A tyrosine on a helix of Mini-ribonuclease 3, a ribosomal RNA processing enzyme from Bacillota, lay at the heart of the target site, with acidic side chains nearby. The binder was a 118-residue nanobody, numbered sequentially rather than by an antibody scheme.

Target sequence: MKDPTQLGPLVLAYIGDTVFDLYIRTELIASTDLTAHGLHMAAAKRVCASAQAEAYRRIESALTEEELAVYRRGRNGHMGTIPRNASIGDYRSATGLEAVIGWLYLKGCDERMNELMRMILS

Starting nanobody: EVQLVESGGGLVQPGGSLRLSCAASDYISSFFIVGWYRQAPGKGREFVAAITLGGGTKYADSVKGRFTISRDNSKNTVYLQMNSLRAEDTAVYYCAALYLLRGGRLYWGQGTQVTVSS

Modelled complex:
């Protein structure tokens, strides 16, 4: 596998989306008694772009310089067109966060990933 | 190789309290879920309480309101505070822990005996 630092930022965000979702869904299963419908609804609220943008703001000051560089690459990644949805800033920030998570995942930095996600999940 | 070690068990009178501790050879914050199970003589192992990475908690109905699970990352320890103990709480208590991404294997401690008797 290529060095994760050499992967494009949108590729990092691609896997980071899945990893972030896994953390959220596992947290909900382990900490609640919600039905499948309730779990789906609760997860959707926490993985949307605005929620991820807020999650980034919660951890921003804890990021290392290297992690912040990866975030900026994801936030600034070329998409060809601007999304039509409101909250363009949220969408970009969410992509940046996902890029960091994806990068840590592919590097095998489980403890660091847990540290950041703990702040997001708490 | 991950190791979990329980402590704090002992003999206590009904209505009394004990605090169990679970320490790990890895960082306790590396686990997604840390929890407590118990096994009374001649019975299967049953769930007691768990705490998640995000601090969410879950309790068995039989212990709600009496037991509190907590985590102190600075001391690398998960605690089970057991209040208003009853004879039915007599069991070996096991710490168990789960990583999110390491194949779903549950890691177990050796157990600590809790005996509630007058």
């Amino acid at each position: 596998m290529k060095d994760p630092t050499q992967l494009g930022p949108l590729v990092l965000a691609y896997i980071g989306d899945t990893v972030f979702d896994l953390y959220i869904r596992t947290e909900l299963i382990a900490s609640t008694d919600l039905t499948a419908h309730g779990l789906h609804m609760a997860a959707a609220k926490r993985v949307c772009a605005s929620a991820q943008a807020e999650a980034y703001r919660r951890i921003e000051s804890a990021l290392t310089e290297e992690e912040l560089a990866v975030y900026r690459r994801g936030r600034n990644g070329h998409m060809g067109t601007i999304p039509r949805n409101a909250s363009i800033g949220d969408y970009r920030s969410a992509t940046g966060l996902e890029a960091v998570i994806g990068w840590l995942y592919l590097k095998g930095c489980d403890e660091r990933m847990n540290e950041l996600m703990r702040m997001i999940l708490s | 190789e991950v190791q979990l070690v329980e402590s704090g068990g002992g003999l206590v009178q009904p209505g009394g309290s004990l605090r169990l501790s679970c320490a790990a050879s890895d960082y306790i914050s590396s686990f997604f879920i840390v929890g407590w199970y118990r096994q009374a003589p001649g019975k299967g192992r049953e769930f007691v309480a768990a705490i998640t990475l995000g601090g969410g908690t879950k309790y068995a109905d039989s212990v709600k309101g009496r037991f509190t699970i907590s985590r102190d990352n600075s001391k690398n320890t998960v605690y089970l505070q057991m209040n208003s103990l009853r004879a039915e709480d007599t069991a070996v208590y096991y710490c168990a822990a789960l990583y999110l991404l390491r194949g779903g294997r549950l890691y177990w401690g050796q157990g600590t005996q809790v005996t509630v008797s007058s």

All structures and binding outcomes were computed and would require experiments to confirm. Each step applied substitutions to the best nanobody so far, the template, and was compared with it.

Step 1 introduced S30A+F32L+G54P. In CDR1, S30 had hydrogen-bonded to target E111 and N114, and F32 had rested against target Y23, T26, E27 and L121; in CDR2, the G54 backbone had bonded to target E27. Predicted affinity decreased sharply. No reliable pose emerged, and the loss could not be assigned to one substitution.

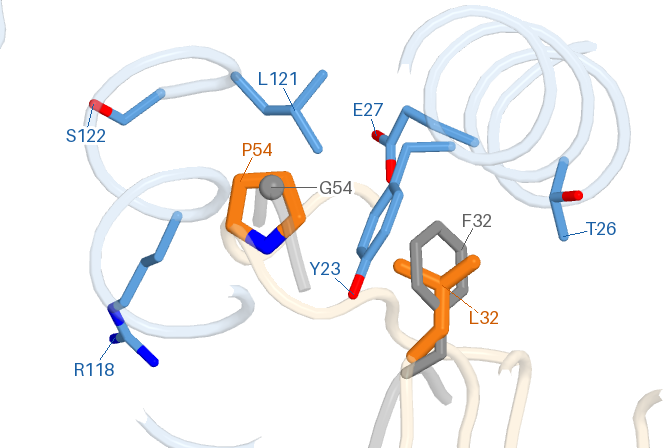
F32L and G54P near target Y23, T26, E27 and L121, with old side chains gray, new ones orange and target residues blue. Here and below, any dashes link polar atoms that lie close in one sampled model; the description keeps to bonds found in a majority of the models.

Step 2 tested L98F in CDR3, where leucine had made no steady target contact. The model expected binding to rise, and the variant became the template. F98 only grazed target T26, but binder Y99 gained a hydrogen bond to target D110, and L101 reached target Y23 and D110. Although binder L53 and G54 lost contacts, the ring may have helped by repositioning CDR3.

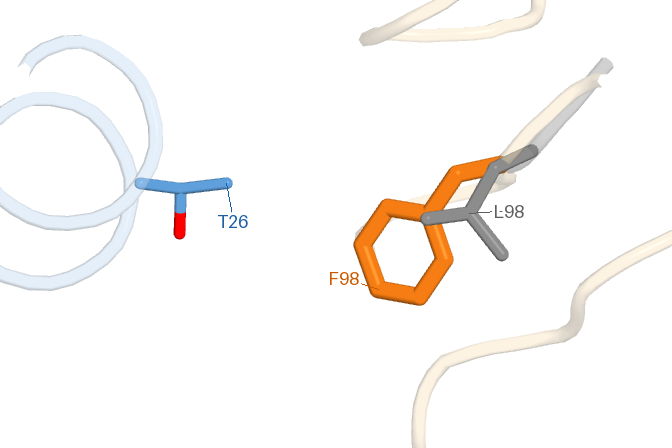
L98F beside target T26.

Step 3 combined L53V+G56R+T57Y in CDR2. L53 had contacted target N114 and R118, G56 had brushed target E27 and S31, and T57 only S31. Binding was predicted to weaken greatly. V53 lost target N114, and Y57 added little. R56 lay against target E27 and S31 and bonded to the L121 backbone, but approached target R46, so charge repulsion may have contributed.

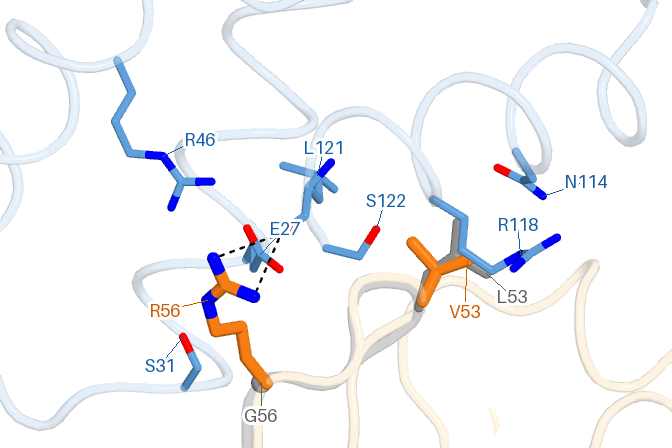
G56R and L53V with target E27, S31, R46, N114 and R118.

Step 4 made G56S at that same glycine bordering target E27 and S31. The modelled complex weakened. Yet S56 hydrogen-bonded to target E27, and binder S29 and L53 gained contacts. These gains did not explain the result; the loop may have needed glycine's backbone freedom.

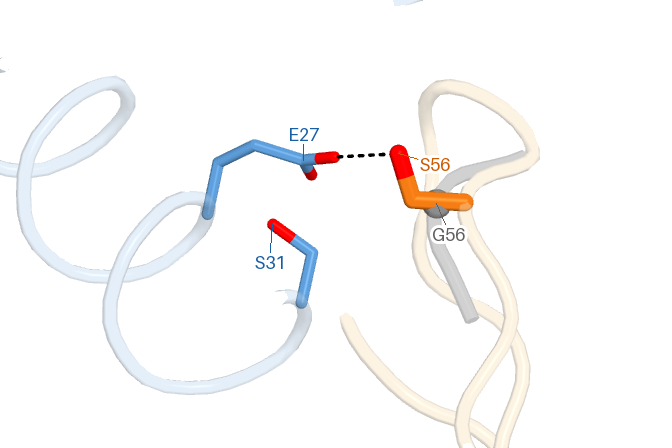
G56S beside target E27 and S31.

Step 5 applied Y99F to the CDR3 tyrosine that hydrogen-bonded to target D110. The complex was expected to form far less readily. F99 merely skimmed target D110, and binder L101 lost target M113. Since phenylalanine lacks only the hydroxyl, that group's bond to the carboxylate probably anchored the loop.

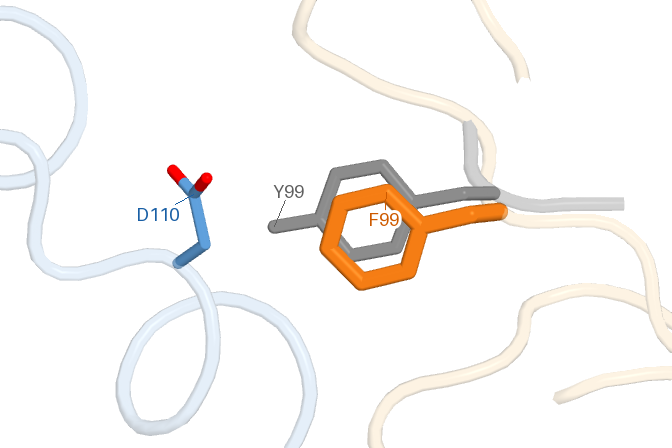
Y99F beside target D110.

Step 6 replaced the same partner of target D110 through Y99H. Predicted affinity worsened, though less than with phenylalanine. H99 held no steady contact, binder L101 again lost target M113, and R102 lost a bond to the target Y105 backbone. Histidine can donate a hydrogen bond but was probably too short here.

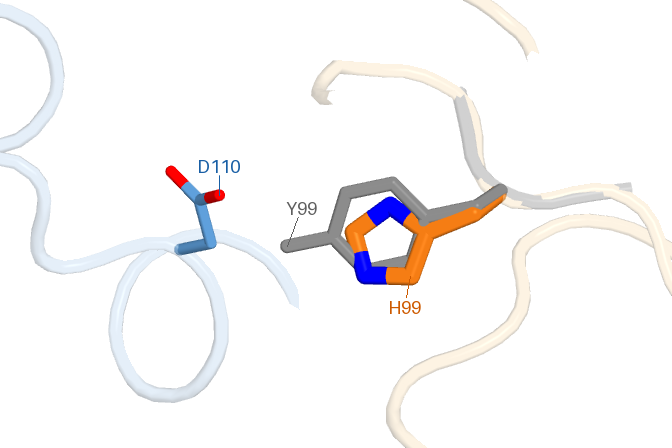
Y99H beside target D110.

Step 7 introduced I33F+K58R+L100F, one in each CDR. I33 had touched target A30, and L100 target L22, Y23 and T26. K58 had contacted target A30, bonded to the T32 backbone and formed a salt bridge with D33. Computed affinity decreased steeply. F33 made no steady contact, R58 kept the backbone bond but lost the salt bridge, and F100 lost target T26. The larger side chains may have fitted this helical surface poorly.

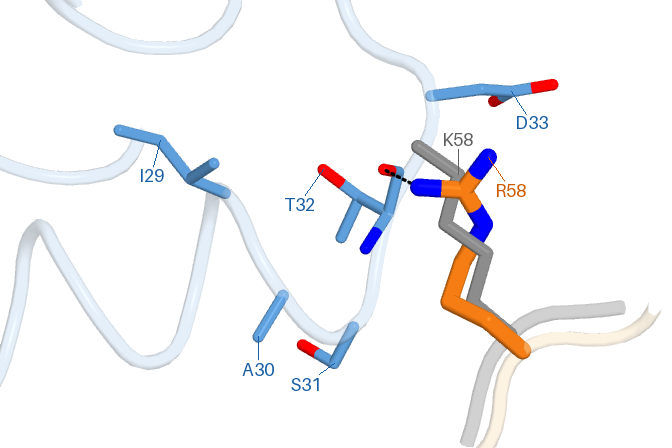
K58R with target A30, S31, T32 and D33.

Step 8 combined Y27G+V34M+T57N. Y27 and V34 in CDR1 had no steady target contact in the template, and T57 had brushed target S31. The model expected binding to rise, and all three were carried forward. G27 and M34 stayed clear of the target, while N57 grazed target A30 and S31. Binder S30 gained a backbone bond to target E111 and contact with N114, and framework N73 reached target R118, although T52 lost target A30. The benefit was probably indirect, and no single substitution could be credited.

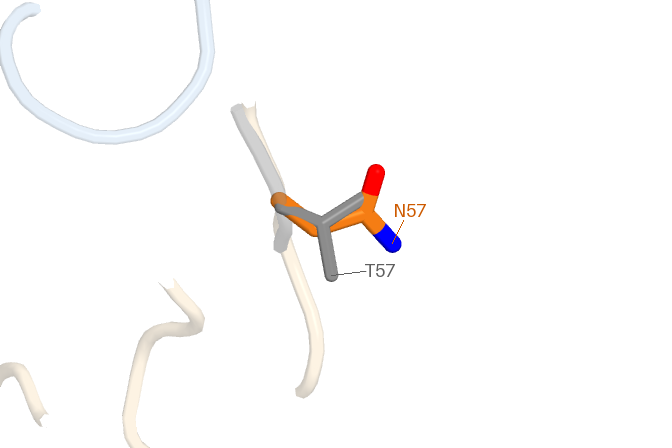
T57N, with no target residue close enough to be drawn.

Step 9 tested T52I+Y99V+L100G. T52 in CDR2 had hydrogen-bonded to target E27, Y99 had by now bonded to both target D110 and E111, and L100 had covered target L22, Y23 and T26. Binding was predicted to weaken greatly. The variant could not be placed reliably, plausibly because bonding hydroxyls and a hydrophobic anchor disappeared together.

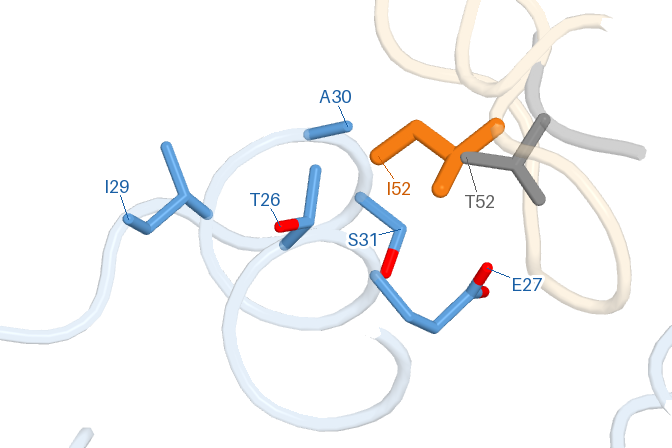
T52I, laid onto the template's pose, with target T26, E27, A30 and S31.

Step 10 made I28F+F32A+L101K. I28 in CDR1 had skimmed target E111, F32 had spanned target Y23, T26, E27 and L121, and L101 had contacted target Y23, D110 and M113. The modelled complex weakened markedly. F28 remained peripheral, A32 only grazed target T26, and K101 retained only target D110, to which binder Y99 no longer bonded. Lost hydrophobic packing was a likely cause.

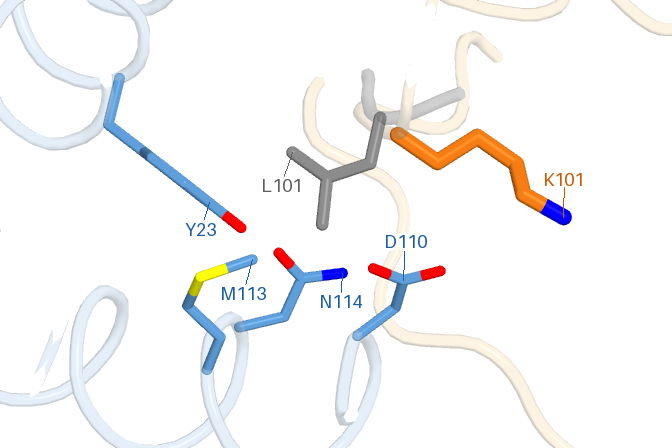
L101K with target Y23, D110 and M113.

Step 11 applied Y99F to the newer template, in which the tyrosine bonded to target D110 and E111. The complex was expected to form much less readily. F99 made neither bond, and binder S30 rearranged against target N114, again suggesting that the hydroxyl mattered.

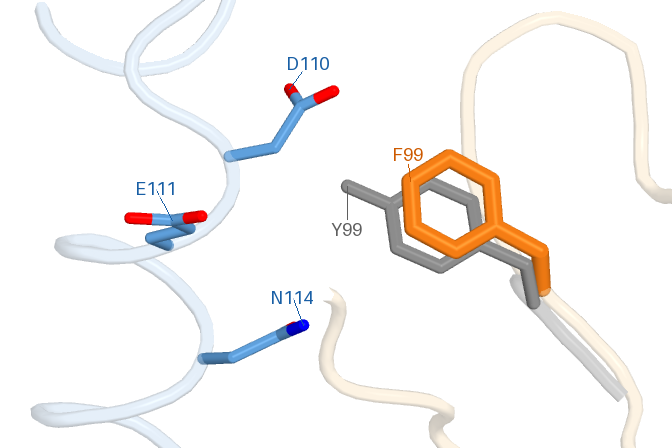
Y99F with target D110, E111 and N114.

Step 12 tested I33A, shortening the side chain that rested on target A30. Predicted affinity worsened. A33 lost that contact, binder F32 lost target L121, and S30 loosened from target E111 and N114. Despite gains elsewhere, isoleucine's nonpolar reach apparently helped to seat CDR1.

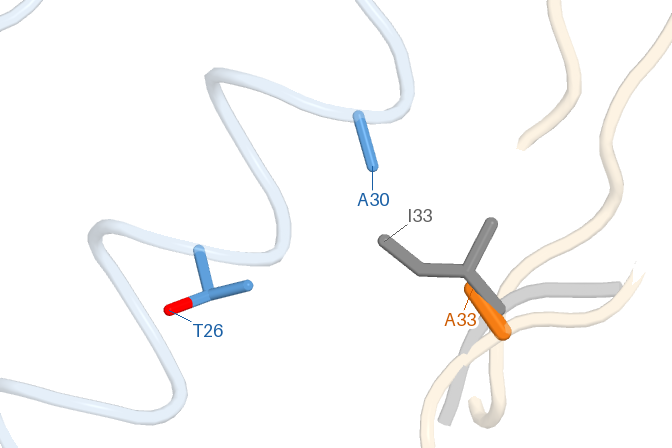
I33A near target T26 and A30.

Step 13 introduced I28N+G54W+L100M. I28 had brushed target E111, G54 had lain lightly against target R118, L121 and S122, and L100 had covered target L22, Y23 and T26. Computed affinity decreased sharply. N28 and M100 preserved their predecessors' contacts, while W54 bonded to target E27 and pressed against L121 and S122. Binder S30, N73 and Y99 all lost interactions, perhaps because the bulky indole shifted the nanobody.

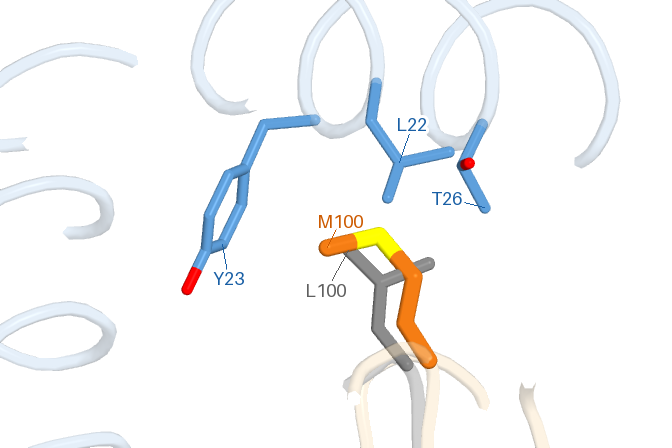
L100M with target L22, Y23 and T26.

Step 14 combined S29F+L53E+K58W. S29 in CDR1 had grazed target E111, L53 had contacted target N114 and R118, and K58 had engaged target D33 and the I29 and T32 backbone. The model expected binding to fall steeply. No dependable pose was found. Tryptophan could not supply the salt bridge, and E53 added negative charge to a loop facing target E27; either may have contributed.

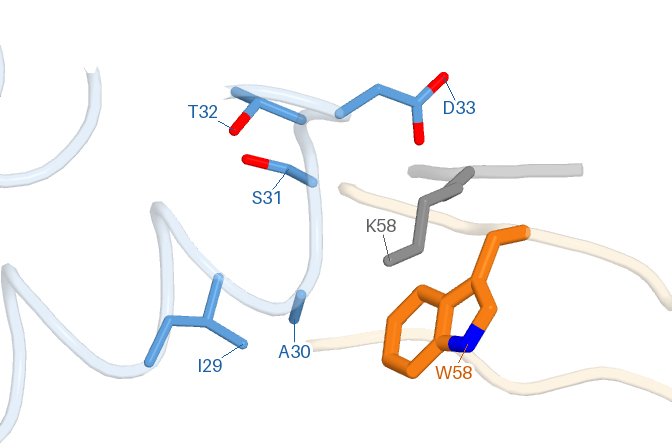
K58W with target I29, T32 and D33.

Step 15 made I28H+G54Y+G56Y. All three positions had touched the target only lightly: I28 at E111, G54 at R118, L121 and S122, and G56 at E27 and S31. Binding was predicted to weaken greatly. The pose was unresolved, possibly because rings replaced two glycines in a compact loop.

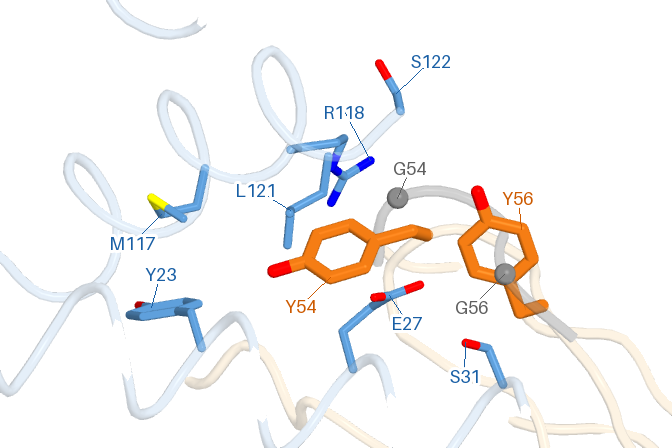
G54Y and G56Y with target E27, S31, R118, L121 and S122.

Step 16 tested I28Y+S30Y+L101R. I28 had skimmed target E111, S30 had bonded to target E111 and N114, and L101 had lain against target Y23, D110 and M113. The modelled complex weakened severely. It had no trustworthy pose, so crowding at binder position 30 and loss of the nonpolar leucine remained conjectures.

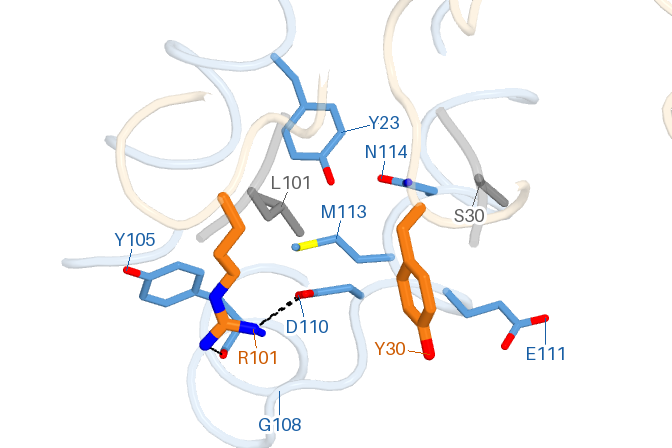
L101R and S30Y with target Y23, D110, E111, M113 and N114.

Step 17 isolated G54Y, at the glycine bordering target R118, L121 and S122. The complex was expected to form far less readily. Y54 contacted target L121 and S122 and bonded to the L121 backbone, but binder S30 and L53 lost interactions with target N114, and Y99 lost its bond to target E111. As with tryptophan, local gains seemed to displace established contacts.

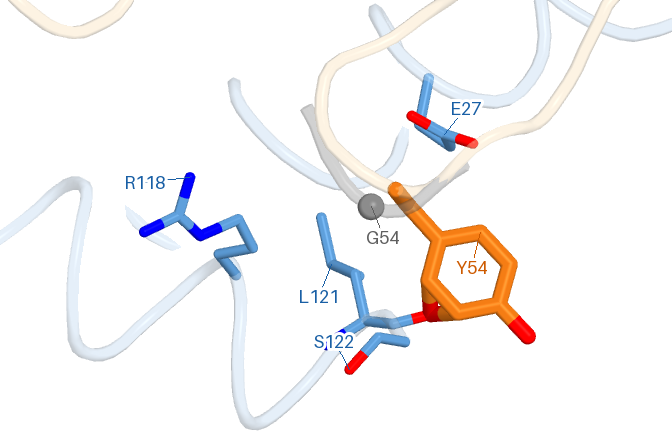
G54Y with target E27, R118, L121 and S122.

Step 18 introduced S30D+I33S+G56F. S30 had bonded to target E111 and N114, I33 had rested on target A30, and G56 had brushed target E27 and S31. Predicted affinity worsened substantially. D30 kept the backbone bond to target N114 but placed a negative charge beside target E111, S33 made no steady contact, and F56 leaned on target S31. Repulsion and lost packing probably both contributed.

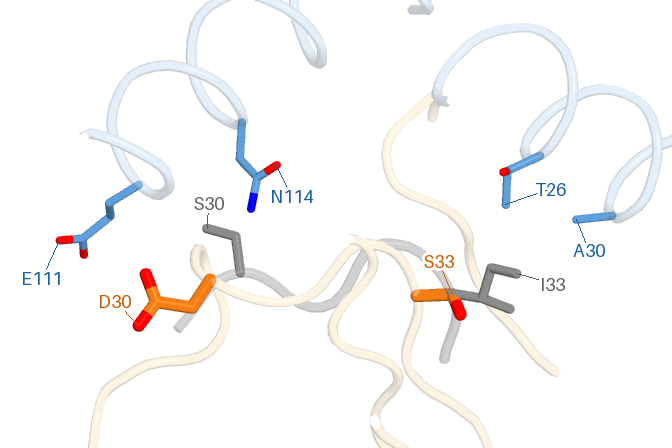
S30D and I33S with target T26, A30, E111 and N114.

The best design came from step 8 and carried Y27G+V34M+T57N+L98F. Its interface was modelled with confidence, and it was predicted to bind far better than the starting nanobody.

Final nanobody: EVQLVESGGGLVQPGGSLRLSCAASDGISSFFIMGWYRQAPGKGREFVAAITLGGGNKYADSVKGRFTISRDNSKNTVYLQMNSLRAEDTAVYYCAAFYLLRGGRLYWGQGTQVTVSS

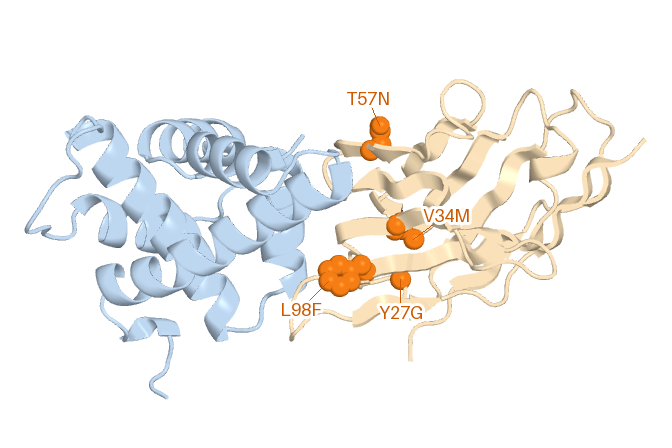
The final complex, with the target pale blue, the binder pale orange and side chains that differ from the start as orange spheres.

The predictions favored a hydrophobic core of binder F32, L100 and L101 around target Y23, extended by I33 on target A30 and L53 against target N114 and R118. Around it, the target's acidic residues were met by hydrogen-bond donors or positive charges: Y99 at D110 and E111, S30 at E111, T52 at E27, K58 at D33 and R102 at D110. Single substitutions supported tyrosine at binder position 99, isoleucine at 33, glycine at 54 and 56, and phenylalanine at 98; the other preferences rested on contacts or combined substitutions. The predictions disfavored removing the Y99 hydroxyl, trimming the core, enlarging the CDR2 glycines and, less certainly, placing like charges near target E111 or R46. Both gains came from positions with little direct contact, which appeared to improve how the existing anchors sat.